# Designing a minibinder against acyl-CoA-binding protein

Target, acyl-CoA-binding protein: MELKEAFEKAASDSKTLPAKPDNETLLKLYSLYKQGSIGDINIDPPANAFDFVAKAKFSAWEALKGKSTEEAMTEYIALVNELKG

Starting binder: VDEKFADRMADFFLEEVKKFPDADDDWIRDMVATNFRKSVKKDPDFKNLFSKDELEDIYEKAAERIIKARQ

Folding the sequences together gives this model.
Amino acid sequence: MELKEAFEKAASDSKTLPAKPDNETLLKLYSLYKQGSIGDINIDPPANAFDFVAKAKFSAWEALKGKSTEEAMTEYIALVNELKG
Amino acid sequence: VDEKFADRMADFFLEEVKKFPDADDDWIRDMVATNFRKSVKKDPDFKNLFSKDELEDIYEKAAERIIKARQ
Repeated sequence: MELKEAFEKAASDSKTLPAKPDNETLLKLYSLYKQGSIGDINIDPPANAFDFVAKAKFSAWEALKGKSTEEAMTEYIALVNELKG
Repeated sequence: VDEKFADRMADFFLEEVKKFPDADDDWIRDMVATNFRKSVKKDPDFKNLFSKDELEDIYEKAAERIIKARQ
């Protein structure tokens, strides 16, 4: 299975996990998905200082800056597989 | 309890709260609760991922941490 195919399958599987992961793990899934699908963060920081979810998503993706799309896809797949049990 | 997520939110909010040294604890609790709920509701990826109890646990824990940090 090609890496990109495995990545897309993991993204589909992440929607049917047996238990809801905690919110830090959901944020990690988000950030790895963005880094794997887009690459380095390409948006400006949220303008609203009190938009906590937007700030958390921005911070999590920003922390992955420099990670290759291939590394991010691999880590995403591993995390989803770990969550599947 | 999602303590790490609550800690992350507290850290973000703490910098803004420091600008309001006269705000009492009730104001902080209300500000955190209101803004966190709004932030979740408007986010297309997260809006359906939090139960009411989970939201309350997160913003209550974040507010308590902010209150402690500013003494």

All structures and binding changes described here are computed predictions, not laboratory measurements.

## Mutant 1: M9I

M9I yields a binder that is predicted to grip the target about as firmly as the starting design, which remains the parent sequence. M9, in the binder's first helix, rests against target F52, and isoleucine does the same. One hydrophobic side chain apparently stands in for another in this setting.

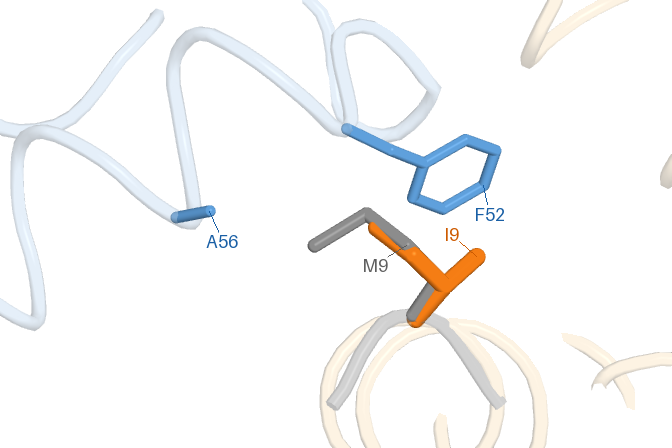
M9I beside target F52 and A56, with the old side chain in gray, the new one in orange and target residues in blue. Here and below, any dashes link polar atoms that lie close in one sampled model; the text goes by what most predictions agree on, which may be fewer bonds.

## Mutant 2: D2K+F46L

With D2K+F46L, the modelled association seems to deteriorate sharply, so the parent sequence stays. Both positions lie in binder loops. D2 hydrogen-bonds to target N23 near the like-charged target D22, while F46 lies against target L27, V53 and K57. The mutant cannot be placed reliably on the target, leaving its contacts unknown. The charge reversal, the loss of the aromatic ring or both could be responsible.

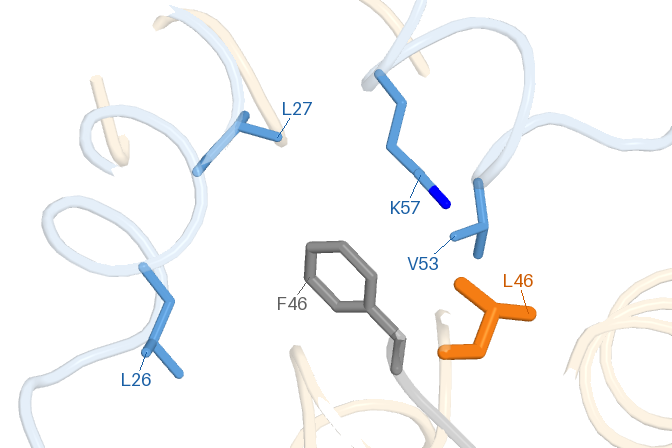
F46L with target L26, L27, V53 and K57.

## Mutant 3: F12I

The F12I mutant brings no predicted gain or loss and is set aside. Isoleucine at this first-helix position touches target F52, K55 and A56, just as phenylalanine does, although binder F5 loses contact with target L27. A nonpolar side chain without a ring seems sufficient here.

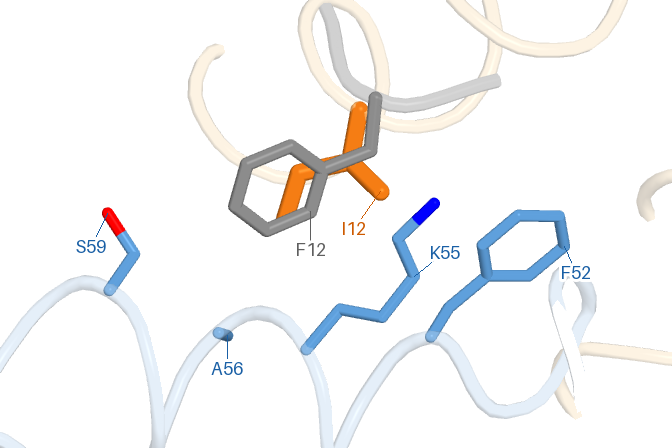
F12I with target F52, K55, A56 and S59.

## Mutant 4: M9A+K42R

Carrying M9A+K42R, the binder forms a predicted interaction that roughly matches that of the parent sequence, and neither replacement is kept. Even alanine at position 9 touches target F52. In the second helix, R42 preserves lysine's salt bridge to target D51 but not its packing there. Binder F12 meanwhile shifts from target A56 toward F50 and D51. Retaining the nonpolar contact and the charge pair may explain why little changes.

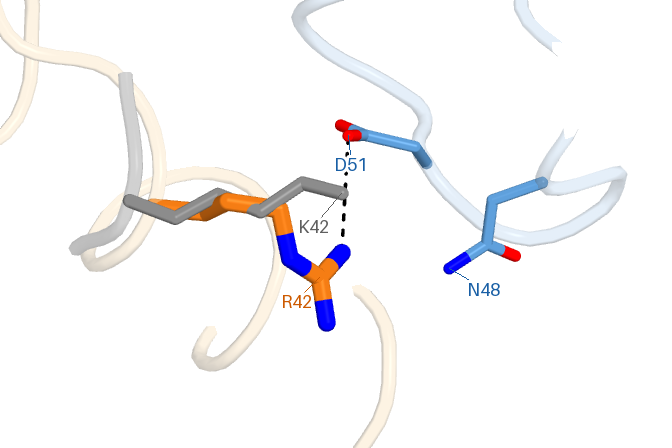
K42R with target N48 and D51.

## Mutant 5: D2S

The D2S mutant is predicted to bind about as well as the parent sequence, which is retained. Serine removes the negative charge near target D22, but gives up the hydrogen bonds to target N23 and makes no lasting contact of its own. Elsewhere, binder F46 and L49 gain packing against target N23, while two polar links to target K20 disappear. These gains and losses may cancel.

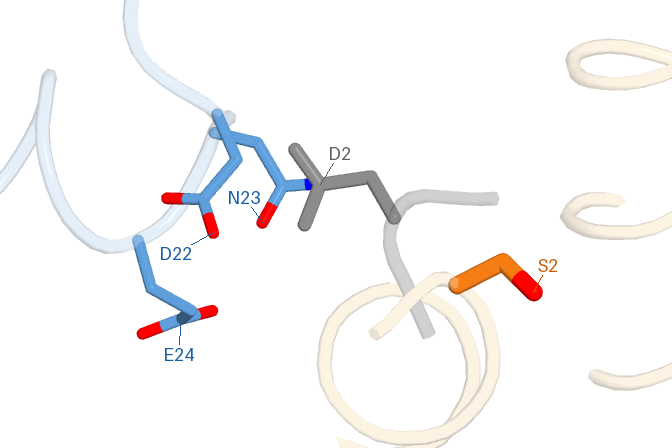
D2S with target D22, N23 and E24.

## Mutant 6: F13Y+N48G

F13Y+N48G likely makes a tighter binder, according to the prediction, and this mutant becomes the parent sequence. In the first helix, Y13 keeps the ring's packing against target F50 and F52 and adds a hydrogen bond to the backbone of target F50. Neighbouring binder F12 trades target A56 for A49, F50 and D51. Binder loop position 48 has no persistent target contact before or after. The tyrosine hydroxyl is an attractive explanation, but glycine could also help by letting the loop bend differently.

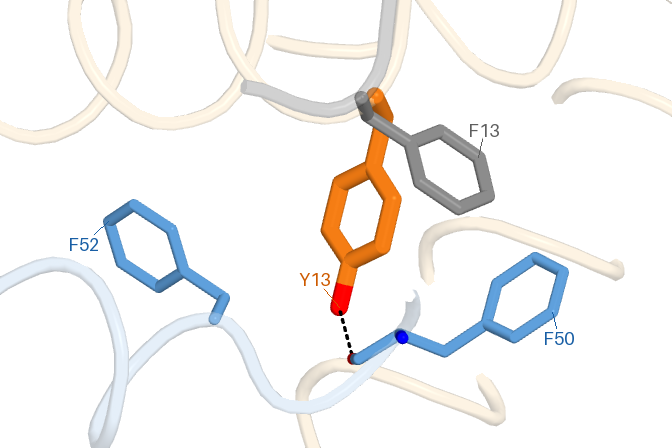
F13Y with target F50 and F52.

## Mutant 7: M9R+I58M

M9R+I58M yields a binder expected to grip the target far less firmly than the parent sequence, and both replacements are discarded. Beforehand, M9 touches target F52, while I58 in the third helix only grazes target N23; afterward, no dependable binding arrangement emerges. Forcing a charged arginine into a hydrophobic contact is plausibly costly, although its effect cannot be separated from that of I58M.

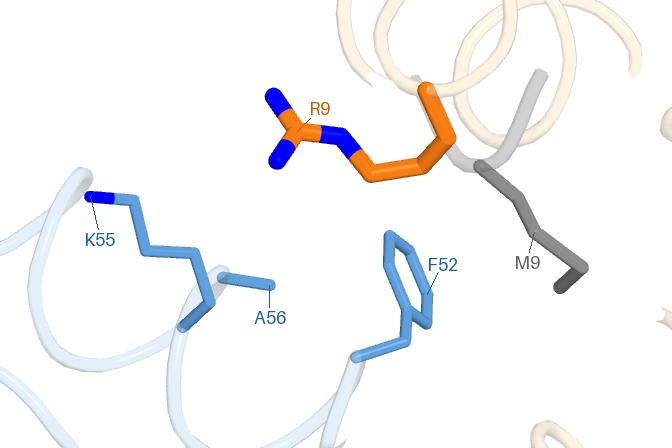
M9R overlaid on the parent sequence's pose, with target F52, K55 and A56.

## Mutant 8: M9I

With M9I, now on a parent sequence containing Y13 and G48, the predicted association seems to deteriorate, so methionine stays. Isoleucine still meets target F52, but packing is lost between binder D2 and target N23, binder F5 and target L27, and binder F12 and target A49. The same replacement is neutral in mutant 1. Perhaps the adjusted interface accommodates a branched side chain less easily, a reminder that a replacement's effect can depend on its surroundings.

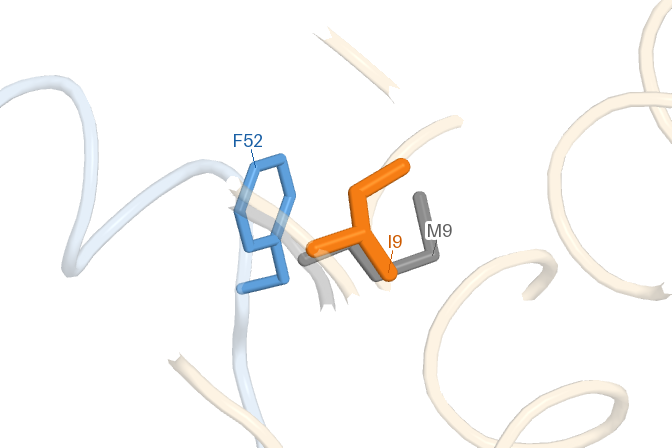
M9I with target F52.

## Mutant 9: M9S+F46L

The M9S+F46L mutant is one to drop, with much worse predicted binding. In the parent sequence, M9 contacts target F52 and F46 spans target L26, L27, V53 and K57. The mutant's placement is too uncertain to read contacts from, but both replacements reduce nonpolar surface. F46L has now appeared in two large setbacks, which casts suspicion on it, though each time it has a companion.

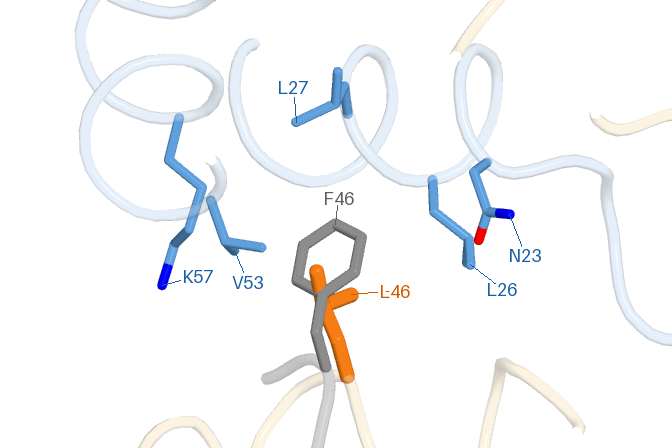
F46L overlaid on the parent sequence's pose, with target N23, L26, L27, V53 and K57.

## Mutant 10: E16L

Carrying E16L, the binder forms an interaction computed to be stronger than that of the parent sequence, and the replacement is carried forward. Glutamate at this first-helix position touches only target F50, whereas leucine reaches both A49 and F50. Binder F20 also comes against target F50, while binder F12 releases target A49. These nonpolar target side chains offer a carboxylate no charge partner, so leucine probably suits them better.

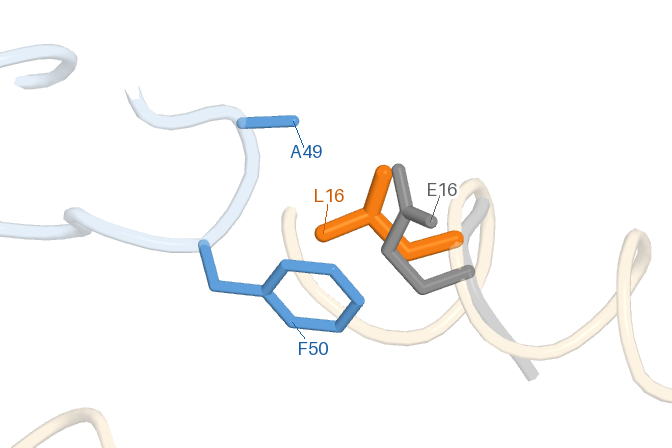
E16L with target A49 and F50.

## Mutant 11: M9I+L49P

The M9I+L49P mutant is predicted to bind far worse, leaving the parent sequence unchanged. There, M9 touches target F52 and loop residue L49 hydrogen-bonds through its backbone to target K20. The mutant has no trustworthy bound structure for comparison. Proline restricts backbone geometry and could distort the loop, but M9I, already unfavorable in mutant 8, may share the blame.

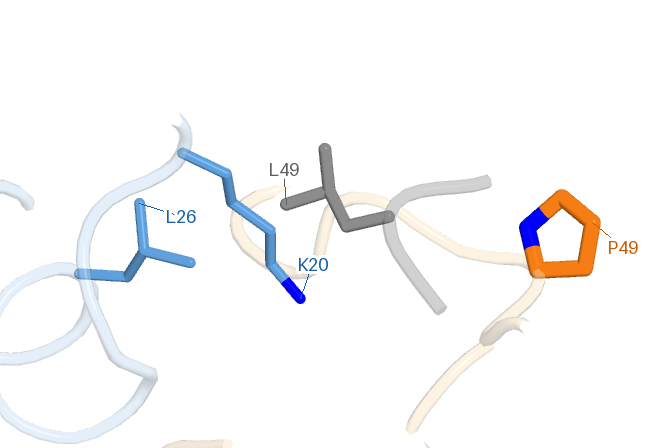
L49P overlaid on the parent sequence's pose, with target K20 and L26.

## Mutant 12: L49F

L49F is predicted to make the binder looser than the parent sequence and is not adopted. Phenylalanine preserves the backbone hydrogen bond to target K20 and adds packing against target K20 and L26. The contacts do not explain the decline: touching more of the target need not mean fitting it better.

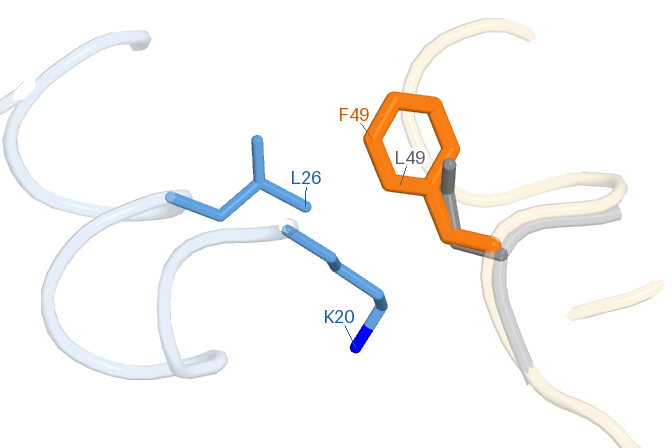
L49F with target K20 and L26.

## Mutant 13: F50M

F50M yields a binder predicted to grip the target more firmly, and it joins the parent sequence. This is the binder's own F50, a loop residue lying against target N23. Methionine keeps that contact, and binder F46 now reaches target N23 too. However, target K20 loses its hydrogen bond to the binder's L49 backbone and its salt bridge to binder E54. A flexible side chain may let the loop settle better, but the contacts give no clear reason.

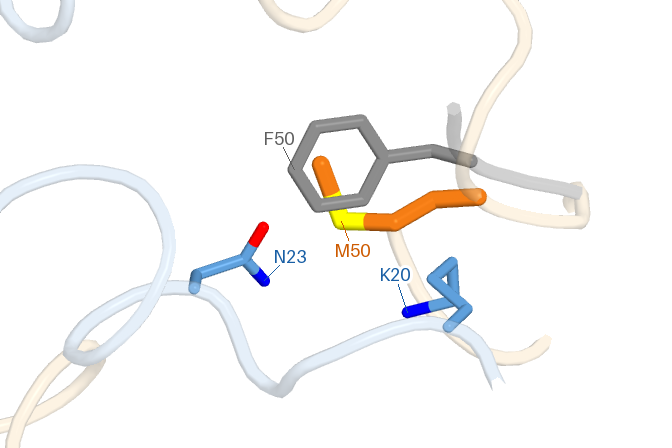
Binder F50M with target K20 and N23.

## Mutant 14: F5Y+F36A

With F5Y+F36A, the computed association seems to deteriorate greatly, and the pair is rejected. In the first helix, Y5 retains phenylalanine's contacts with target N23, E24 and L27 but loses target F52. In the second helix, F36 also touches target F52, whereas A36 has no consistent partner on the target. Binder F20 loses target F50 as well. Uncovering target F52 from two sides is a reasonable explanation, though neither replacement is tested alone.

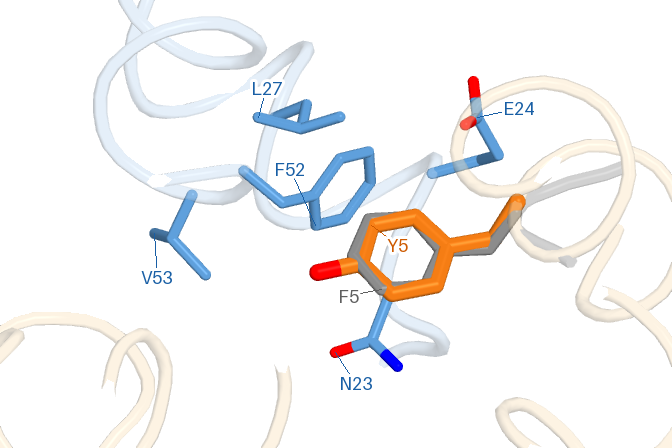
F5Y with target N23, E24, L27, F52 and V53.

## Mutant 15: L49V+I58Y

The L49V+I58Y mutant is a keeper: it is predicted to bind better and becomes the parent sequence. Where L49 only brushes target K20 and L26, V49 restores the backbone hydrogen bond to the former and nestles against the latter. Y58 turns a marginal contact with target N23 into a hydrogen bond. Binder D2 shifts from target N23 toward E24, and binder Y13 loses its packing against target F50. The compact valine, the longer reach of tyrosine or both may account for the gain.

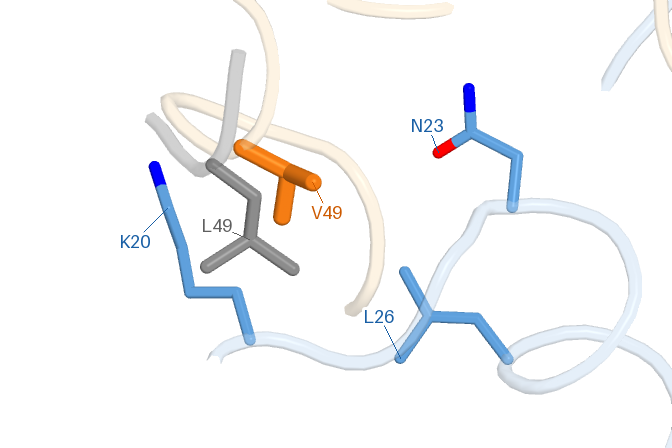
L49V with target K20, N23 and L26.

## Mutant 16: F20Y+F46W

Carrying F20Y+F46W, the binder forms a modelled interaction that about matches that of the parent sequence, so neither replacement is kept. Loop residue Y20 rests on target F50 as phenylalanine does. W46 still covers target L26, L27 and V53, adds target K57, and exchanges packing against target N23 for a hydrogen bond. Binder S39 gains hydrogen bonds to target D51, F52 and V53, while binder F5 loses target L27. Larger aromatic side chains appear tolerated, but the added bonds bring no evident benefit.

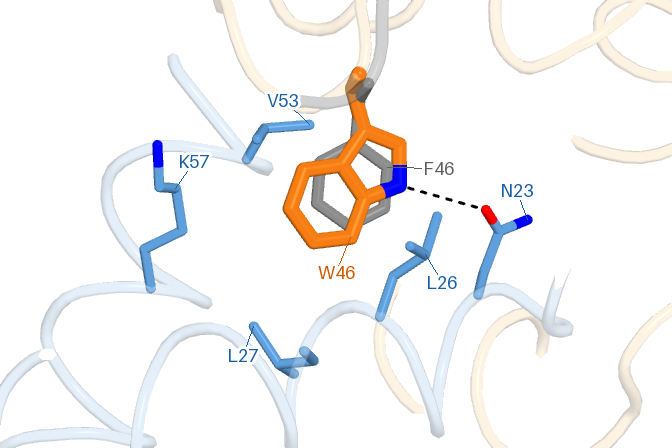
F46W with target N23, L26, L27, V53 and K57.

## The final design and what the predictions favor

The best design is mutant 15, which carries F13Y+E16L+N48G+L49V+F50M+I58Y and is predicted to bind far better than the starting binder.

Final sequence: VDEKFADRMADFYLELVKKFPDADDDWIRDMVATNFRKSVKKDPDFKGVMSKDELEDYYEKAAERIIKARQ

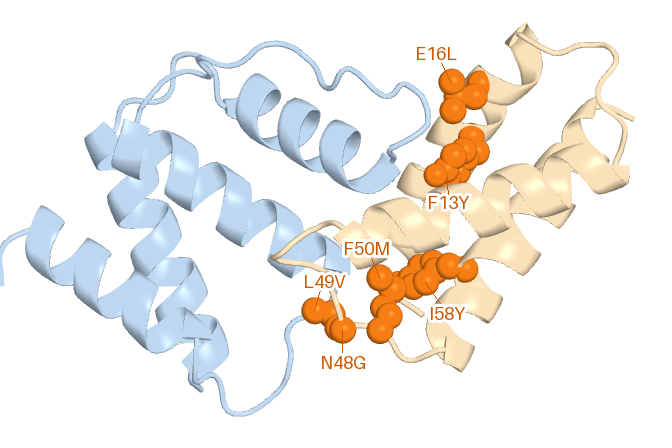
The whole final complex, with the target in pale blue, the binder in pale orange and side chains that differ from the start as orange spheres.

The predictions favor a binder that surrounds target F50 and F52 with largely nonpolar side chains. Binder F5, M9, F12, Y13 and F36 gather around target F52, while binder L16, F20 and M31 help cover target F50. Leucine is preferred to glutamate at binder position 16, and tyrosine at 13 offers a hydrogen bond to the target backbone. Methionine is the safest choice at binder position 9, whereas position 12 tolerates isoleucine in the starting design.

A second patch, target L26, L27 and V53, appears to want a large aromatic residue at binder position 46. Nearby, the predictions favor methionine at binder position 50, and valine at 49 together with a tyrosine at 58 that hydrogen-bonds to target N23. Complementary charges complete the modelled interface, with binder R8 facing target E24 and binder D43 and D45 facing target K57, though no mutant tests these pairs.

The predictions argue against phenylalanine at binder position 49 and, once Y13 and G48 are present, isoleucine at 9. The largest losses all come from paired replacements, so the remaining cautions are less certain: avoid charged or polar residues at 9, leucine at 46, proline at 49, and changes at 5 and 36 that leave target F52 less covered.